Mutational analysis of a nanobody designed against a putative endonuclease

The target was a putative endonuclease from Bacillota, with the sequence: MKTKHYIYILECSDKTLYTGYTNDLENRLKAHNEGKGAKYTKSRLPVKMVYSETFDDKKEAMSREWFIKHRLTREEKLELIKKGKPL

The starting nanobody (VHH), numbered sequentially along its chain, was: EVQLLESGGGEVQPGGSLRLSCAASGFSFSISRMSWYRQAPGKQREWVSHITLGGYTDYAESVKGRFTISRDNAKNTLYLQMSSLRAEDTAVYYCARGFGYGSSSPDVWGQGTLVTVKP

This is the structural model for those sequences.
Amino acid sequence: MKTKHYIYILECSDKTLYTGYTNDLENRLKAHNEGKGAKYTKSRLPVKMVYSETFDDKKEAMSREWFIKHRLTREEKLELIKKGKPL
Amino acid sequence: EVQLLESGGGEVQPGGSLRLSCAASGFSFSISRMSWYRQAPGKQREWVSHITLGGYTDYAESVKGRFTISRDNAKNTLYLQMSSLRAEDTAVYYCARGFGYGSSSPDVWGQGTLVTVKP
Repeated sequence: MKTKHYIYILECSDKTLYTGYTNDLENRLKAHNEGKGAKYTKSRLPVKMVYSETFDDKKEAMSREWFIKHRLTREEKLELIKKGKPL
Repeated sequence: EVQLLESGGGEVQPGGSLRLSCAASGFSFSISRMSWYRQAPGKQREWVSHITLGGYTDYAESVKGRFTISRDNAKNTLYLQMSSLRAEDTAVYYCARGFGYGSSSPDVWGQGTLVTVKP
């Protein structure tokens, strides 16, 4: 039974950051690095997972993913990664 | 099967040092948030330190400057270097696995290793 949901940040080969959602971190990272993840990351392989957050509720995880994608600057995302926790 | 096996505990004098190890198997260690907790006799288990998948570390105030957490992803091993040990550091130390921040309770625990600092 899968009850956990994750958001994550990847560091791409060009040092840009990609934010995503998954219910399986290991398989999702593998998919990205095999070129089966997203258009953005496919042209910027390899990718490294540098941050994640865990949720019990899918809607909360997806809302958090949206917030990180659209409301945080690059500098704020780098601070998340540095602290390893929400700001 | 997911397993965490702690070792390196023992008896030391005040001011001494110990290095704890935690061998992990059955999961992707390199993307996990790894932690040390401890439980002194008659007390609740308390958080000691964690290291994120990106290598960033944090410590409980009571151990900051004396303990160092580290990880070796190639060996699937978590470490805790303890120095300047005090009587109040006497506890069973537990290795624990989580994934990222949020659901703060770890989902896998080791059986623990005993550290005794003699008065």

All structures and effects on binding described here were computed, and none was measured.

(1) The first design combined the binder mutations G54L in CDR2 with G100N and S103W in CDR3, and was predicted to be neutral relative to the starting nanobody, which remained the reference. All three side chains grew, but neither binder could be placed on the target with confidence, so there were no reliable contacts to compare.

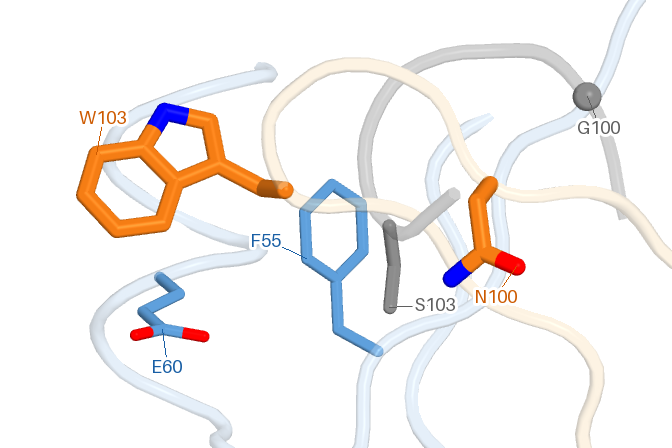
S103W and G100N near target F55 and E60, with the old binder laid onto the new pose, old side chains in gray, new ones in orange and target residues in blue. Each close-up shows one of several predicted models, with close polar atoms joined by dashes; the text goes by what most predictions agree on, which may be fewer bonds.

(2) L53F, in CDR2, ranked worse than the reference. An aromatic ring replaced a branched aliphatic side chain, preserving hydrophobicity while adding bulk. The binding mode stayed uncertain and offered no explanation for the decline.

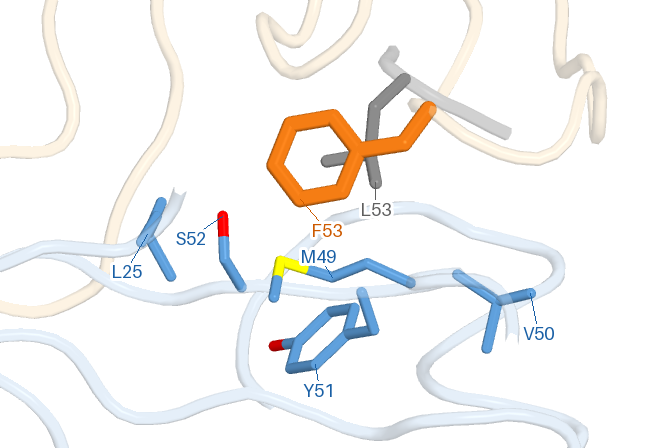
L53F with target L25, M49, V50, Y51 and S52.

(3) The CDR2 mutation Y56Q was predicted to be deleterious. Glutamine could still form hydrogen bonds but lacked the broad face of tyrosine. Whether that mattered at the interface was unclear, since neither model had a dependable orientation.

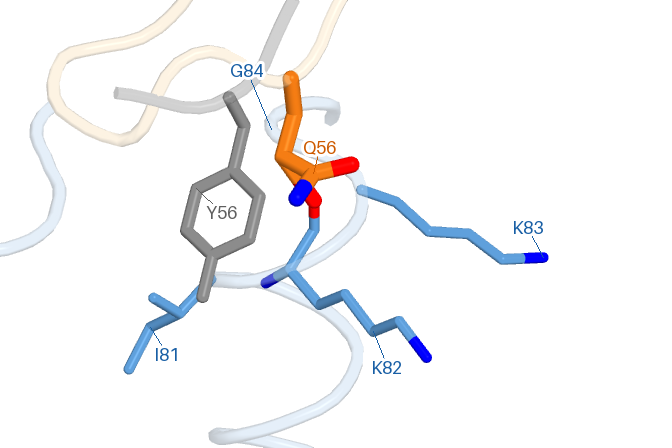
Y56Q beside target I81, K82, K83 and G84.

(4) With S28R in CDR1, the design ranked worse. A small polar residue became long and positively charged, but the complex remained too poorly defined to tie the result to any target residue.

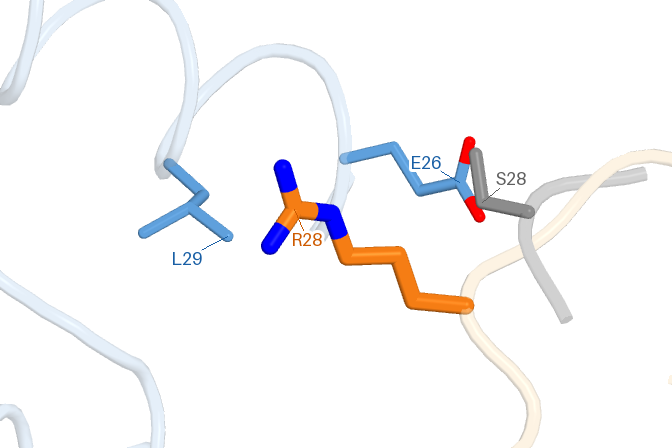
S28R near target E26 and L29.

(5) Y101F, in CDR3, was predicted to be deleterious. Only the tyrosine hydroxyl was removed, and without a trustworthy pose no partner could be assigned to it.

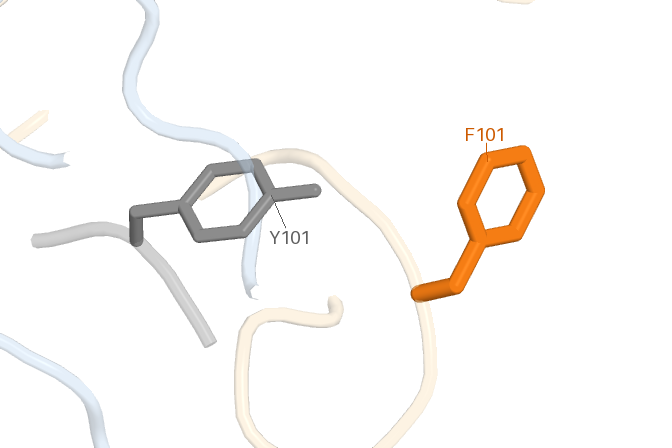
Y101F with the old binder laid onto the new pose and no target residue close enough to be drawn.

(6) Y56E placed a negative charge in CDR2 and ranked worse, leaving the starting nanobody as the reference. Both glutamine and glutamate had now fallen below tyrosine, which suggested some value in the ring, although the uncertain structures could not confirm it.

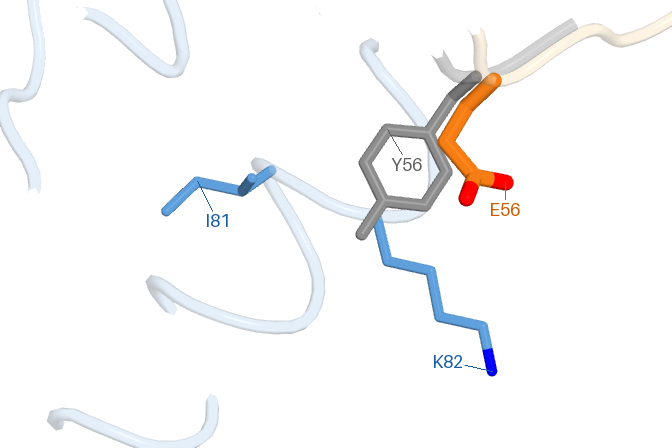
Y56E beside target I81 and K82.

(7) R33Y, in CDR1, ranked far better and became the new reference. For the first time the binder adopted a confident pose, in which its Y33 formed a hydrogen bond to the backbone of target S52, in a strand, and lay against target G84, in a loop. Tyrosine plausibly suited this site because a flat ring can rest closely on glycine while holding its hydroxyl toward the main chain. The flexible, charged arginine offered no equivalent shape.

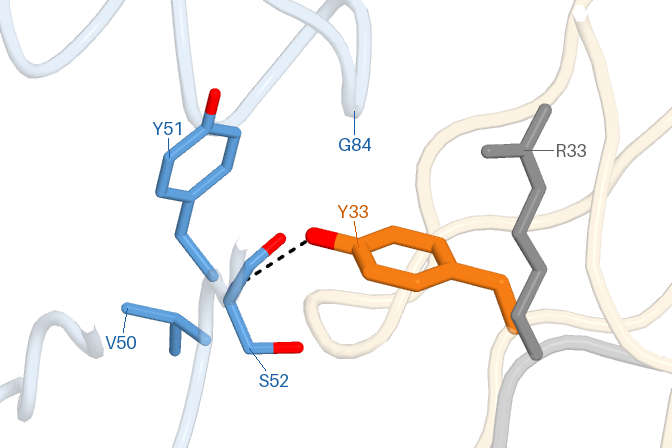
R33Y with target V50, Y51, S52 and G84.

(8) Together, S28D and Y33P in CDR1 and F99L in CDR3 were predicted to be strongly deleterious. Binder P33 only grazed target S52, losing the hydrogen bond and the G84 contact. Binder D28 stayed against target E26 and gained a backbone hydrogen bond to it, but brought like charges together. As the pose shifted, binder L99 left target G84 and K85 for Y51 and a main-chain hydrogen bond with T54. New contacts with target K4, Y6 and L29 did not compensate. Losing the tyrosine was a likely cause, though it was not isolated.

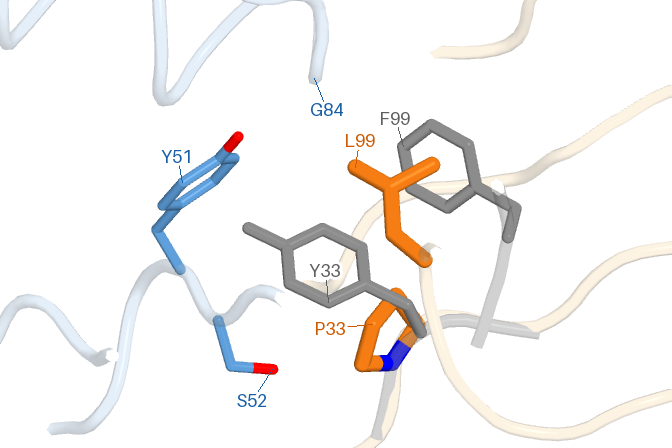
F99L and Y33P near target Y51, S52 and G84, with the old binder laid onto the new pose.

(9) F99Y alone ranked far worse than the reference. The ring moved from target G84 and K85 to Y6 and L25, and the residue formed a hydrogen bond to target E26 and backbone hydrogen bonds to S52 and T54. The binder shifted as well, its D58 forming a salt bridge with target K85 and its Y101 meeting target K85 and P86. These apparent gains did not explain the result, a reminder that a richer set of contacts need not rank better.

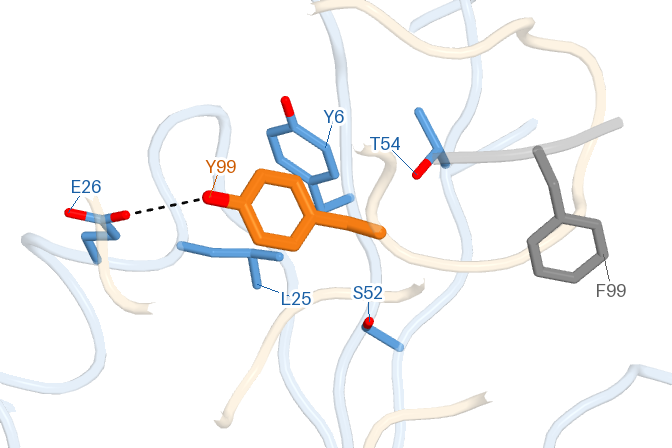
F99Y with target Y6, L25, E26, S52 and T54, the old binder laid onto the new pose.

(10) A design carrying S28T and I31L in CDR1 and S103I in CDR3 ranked far worse. Binder T28 formed a hydrogen bond to target E26, and binder L31 kept the isoleucine's contacts with target L25, E26 and M49. Binder I103 rested on target T54 but had no hydroxyl to bond with its backbone as serine had done. Binder L53 also lost contact with target Y51. Either loss may have contributed, but the mutations' effects could not be separated.

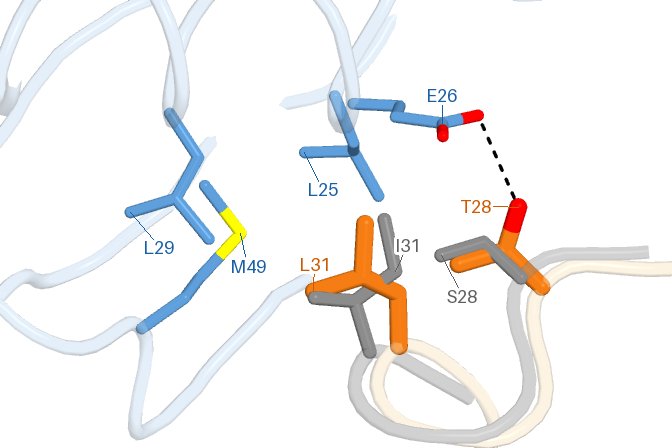
I31L and S28T with target L25, E26, L29 and M49.

(11) The CDR2 mutations H50W, T52Y and L53M were jointly predicted to be strongly deleterious. In the reference, binder H50 bonded to the backbone of target K83, binder T52 lightly brushed target I81 to G84, and binder L53 lay across target M49, V50 and Y51. The mutant had no reliable placement. Two large aromatic residues may have been more than the space beside this end of the target helix could accept.

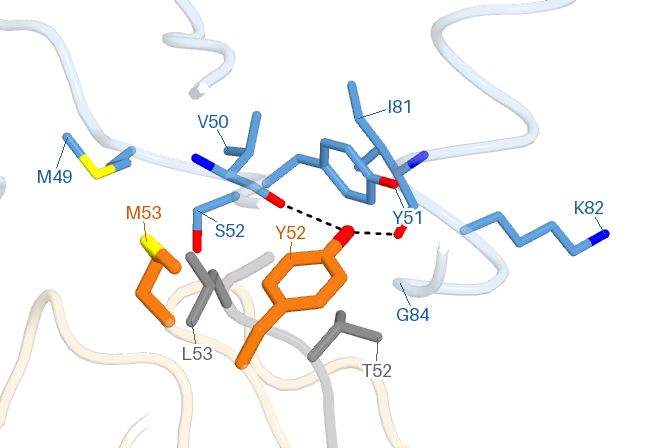
T52Y and L53M with target M49 to S52, I81, K82 and G84.

(12) The reversion Y33R, accompanied by G98S and P106I in CDR3, ranked far worse. The binding mode again became uncertain. Binder G98 and P106 had made no consistent contact with the target, whereas Y33 had bridged target S52 and G84. Given the effect of R33Y alone in design 7, the reversion was the most probable cause, though altered CDR3 geometry could have added to it.

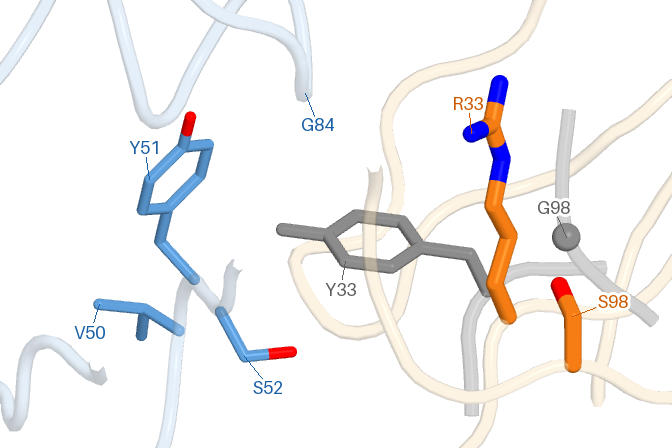
Y33R and G98S with target V50, Y51, S52 and G84.

(13) G54V, in CDR2, was predicted to be beneficial and joined R33Y in the reference. Glycine had scarcely reached target V50, while valine packed against both V50 and the helical residue I81. Binder Y56 gave up its own contact with target I81. The gain probably came from a compact hydrophobic side chain filling the space between two nonpolar target residues.

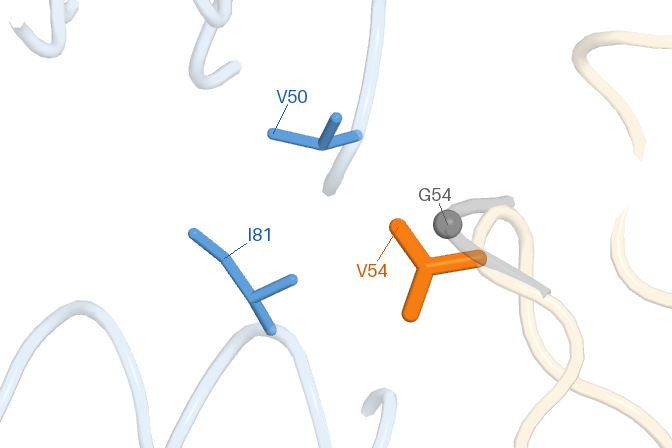
G54V with target V50 and I81.

(14) Three CDR3 mutations, F99H, S103L and S104Y, gave a design that ranked far worse. At binder position 99, packing against target G84 and K85 gave way to a hydrogen bond to the G84 backbone. Binder L103 lost the serine's bond to the backbone of target T54 and found no lasting partner. Binder Y104 lay against target T54 and P86, and binder Y56 reached target K83, but these additions apparently failed to offset the losses.

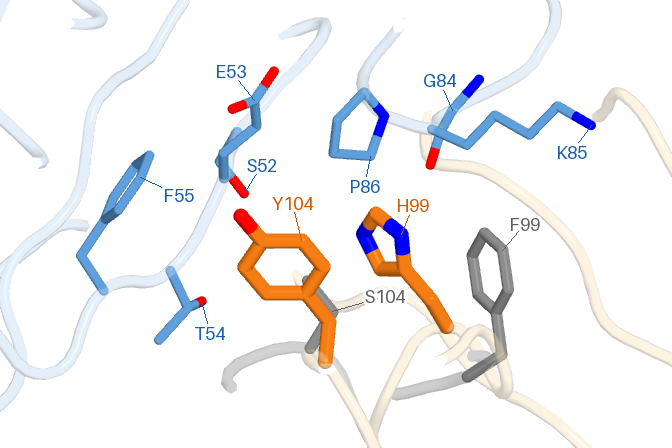
F99H and S104Y with target S52 to F55 and G84 to P86.

(15) I31A, in CDR1, was predicted to be strongly deleterious. Isoleucine had spanned target L25 and E26 on a helix and M49 on a strand, and with alanine the binder could no longer be positioned confidently. A methyl group was presumably too short to cover this largely hydrophobic patch, which pointed to binder I31 as an anchor.

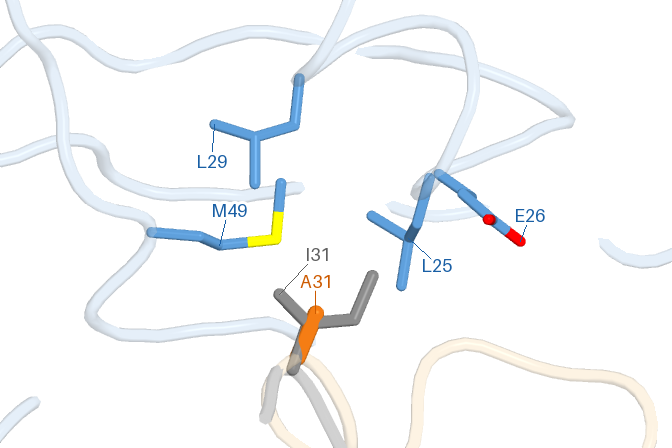
I31A with target L25, E26, L29 and M49.

(16) The combination of G98A, F99W and S103P in CDR3 ranked better, and all three were carried into the reference. Binder W99 left the phenylalanine's site on target G84 and K85 to pack against Y6, L25 and E26, with a backbone hydrogen bond to target S52. Binder P103 exchanged the serine's bond to target T54 for packing on F55 and D56, while A98, like the glycine before it, had no persistent target contact. Elsewhere, binder Y101 paired main chain to main chain with target T54, binder S28 gained hydrogen bonds to target E26, and binder T52 lost target G84. Alanine and proline may have stiffened the loop while tryptophan buried more surface, but no single mutation could be credited.

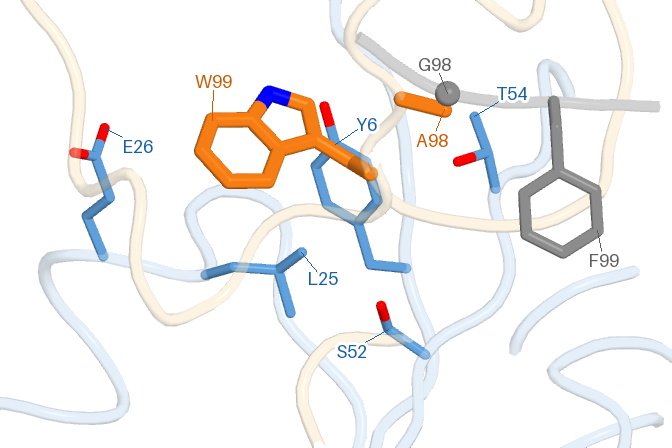
F99W and G98A with target Y6, L25, E26, S52 and T54, the old binder laid onto the new pose.

(17) Y33R, V54G and W99L, one in each CDR, ranked far worse together. Binder R33 bonded to the backbone of target G84 instead of S52, binder G54 retained only a glancing contact with target V50, and binder L99 reached only target Y6. Binder S28 lost its hydrogen bonds to target E26, and binder P103 lost target F55, although binder Y56 regained target I81 and binder Y101 formed a main-chain bond with target S52. Thinner packing at all three mutated sites was the likely explanation.

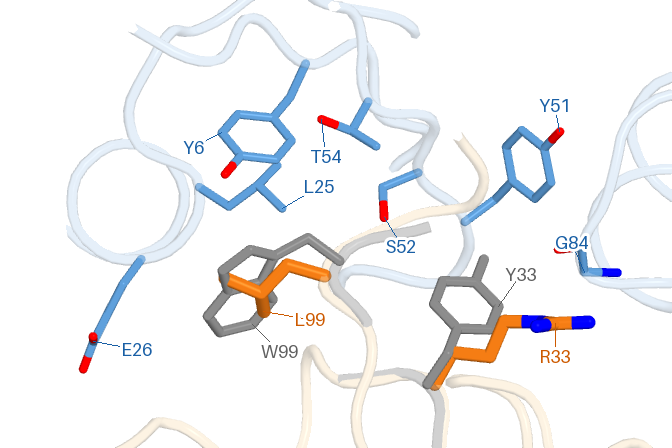
W99L and Y33R with target Y6, L25, E26, Y51, S52, T54 and G84.

(18) The CDR1 mutation I31Y was predicted to be strongly deleterious. Tyrosine kept the contact with target M49 but lay against L29 in place of L25 and E26. Taken with the alanine result, this suggested a site fitted to a medium-sized aliphatic residue, where a ring was too large to sit in the same place.

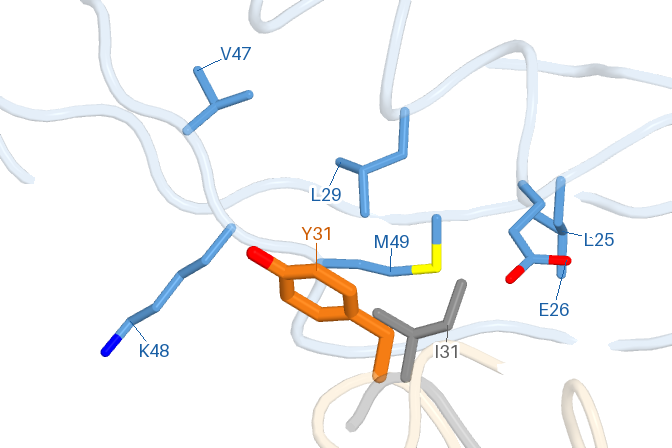
I31Y with target L25, E26, L29, V47, K48 and M49.

The best design overall was design 16, which carried R33Y, G54V, G98A, F99W and S103P. It ranked far better than the starting nanobody and had a confidently predicted interface. Its sequence was: EVQLLESGGGEVQPGGSLRLSCAASGFSFSISYMSWYRQAPGKQREWVSHITLVGYTDYAESVKGRFTISRDNAKNTLYLQMSSLRAEDTAVYYCARAWGYGPSSPDVWGQGTLVTVKP

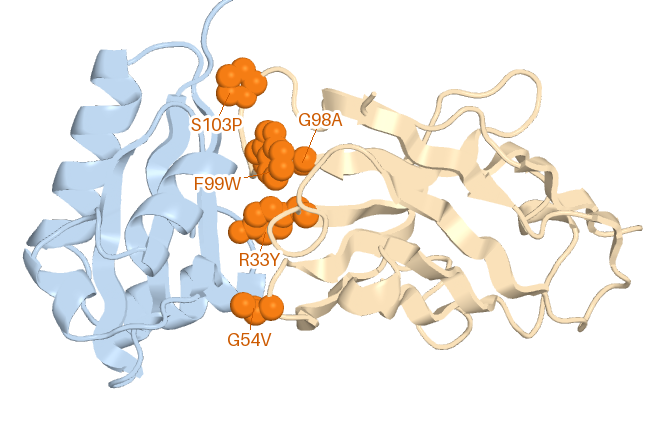
The whole final complex, with the target in pale blue, the binder in pale orange and the side chains that differ from the start as orange spheres.

The predictions favored a binder that covered the target's nonpolar patches while forming hydrogen bonds to its strand at S52 and T54. The clearest preferences, each supported by single mutations, were tyrosine at binder position 33, bridging target S52 and G84; isoleucine at 31, against target L25, E26 and M49; and a compact hydrophobic residue, valine, at 54, against target V50 and I81. Around these, binder S28 supplied a small polar partner for target E26, binder L53 covered target M49 and V50, and binder Y56 rested on target K82.

In CDR3, the predictions favored A98, W99 and P103 as a set, with the indole on target Y6, L25 and E26 and the proline on target F55 and D56. Binder G100 and Y101 made backbone hydrogen bonds to target T54, and Y101 also covered target K85 and P86.

The predictions disfavored arginine at binder position 33, both alanine and tyrosine at 31, and tyrosine in place of phenylalanine at 99, even though it reached the same target residues as tryptophan. Proline at 33, leucine or histidine at 99, bulky aliphatic residues at 103 and large aromatics at 50 and 52 also appeared in designs that ranked far worse, but only alongside other mutations, so the case for avoiding each was less certain.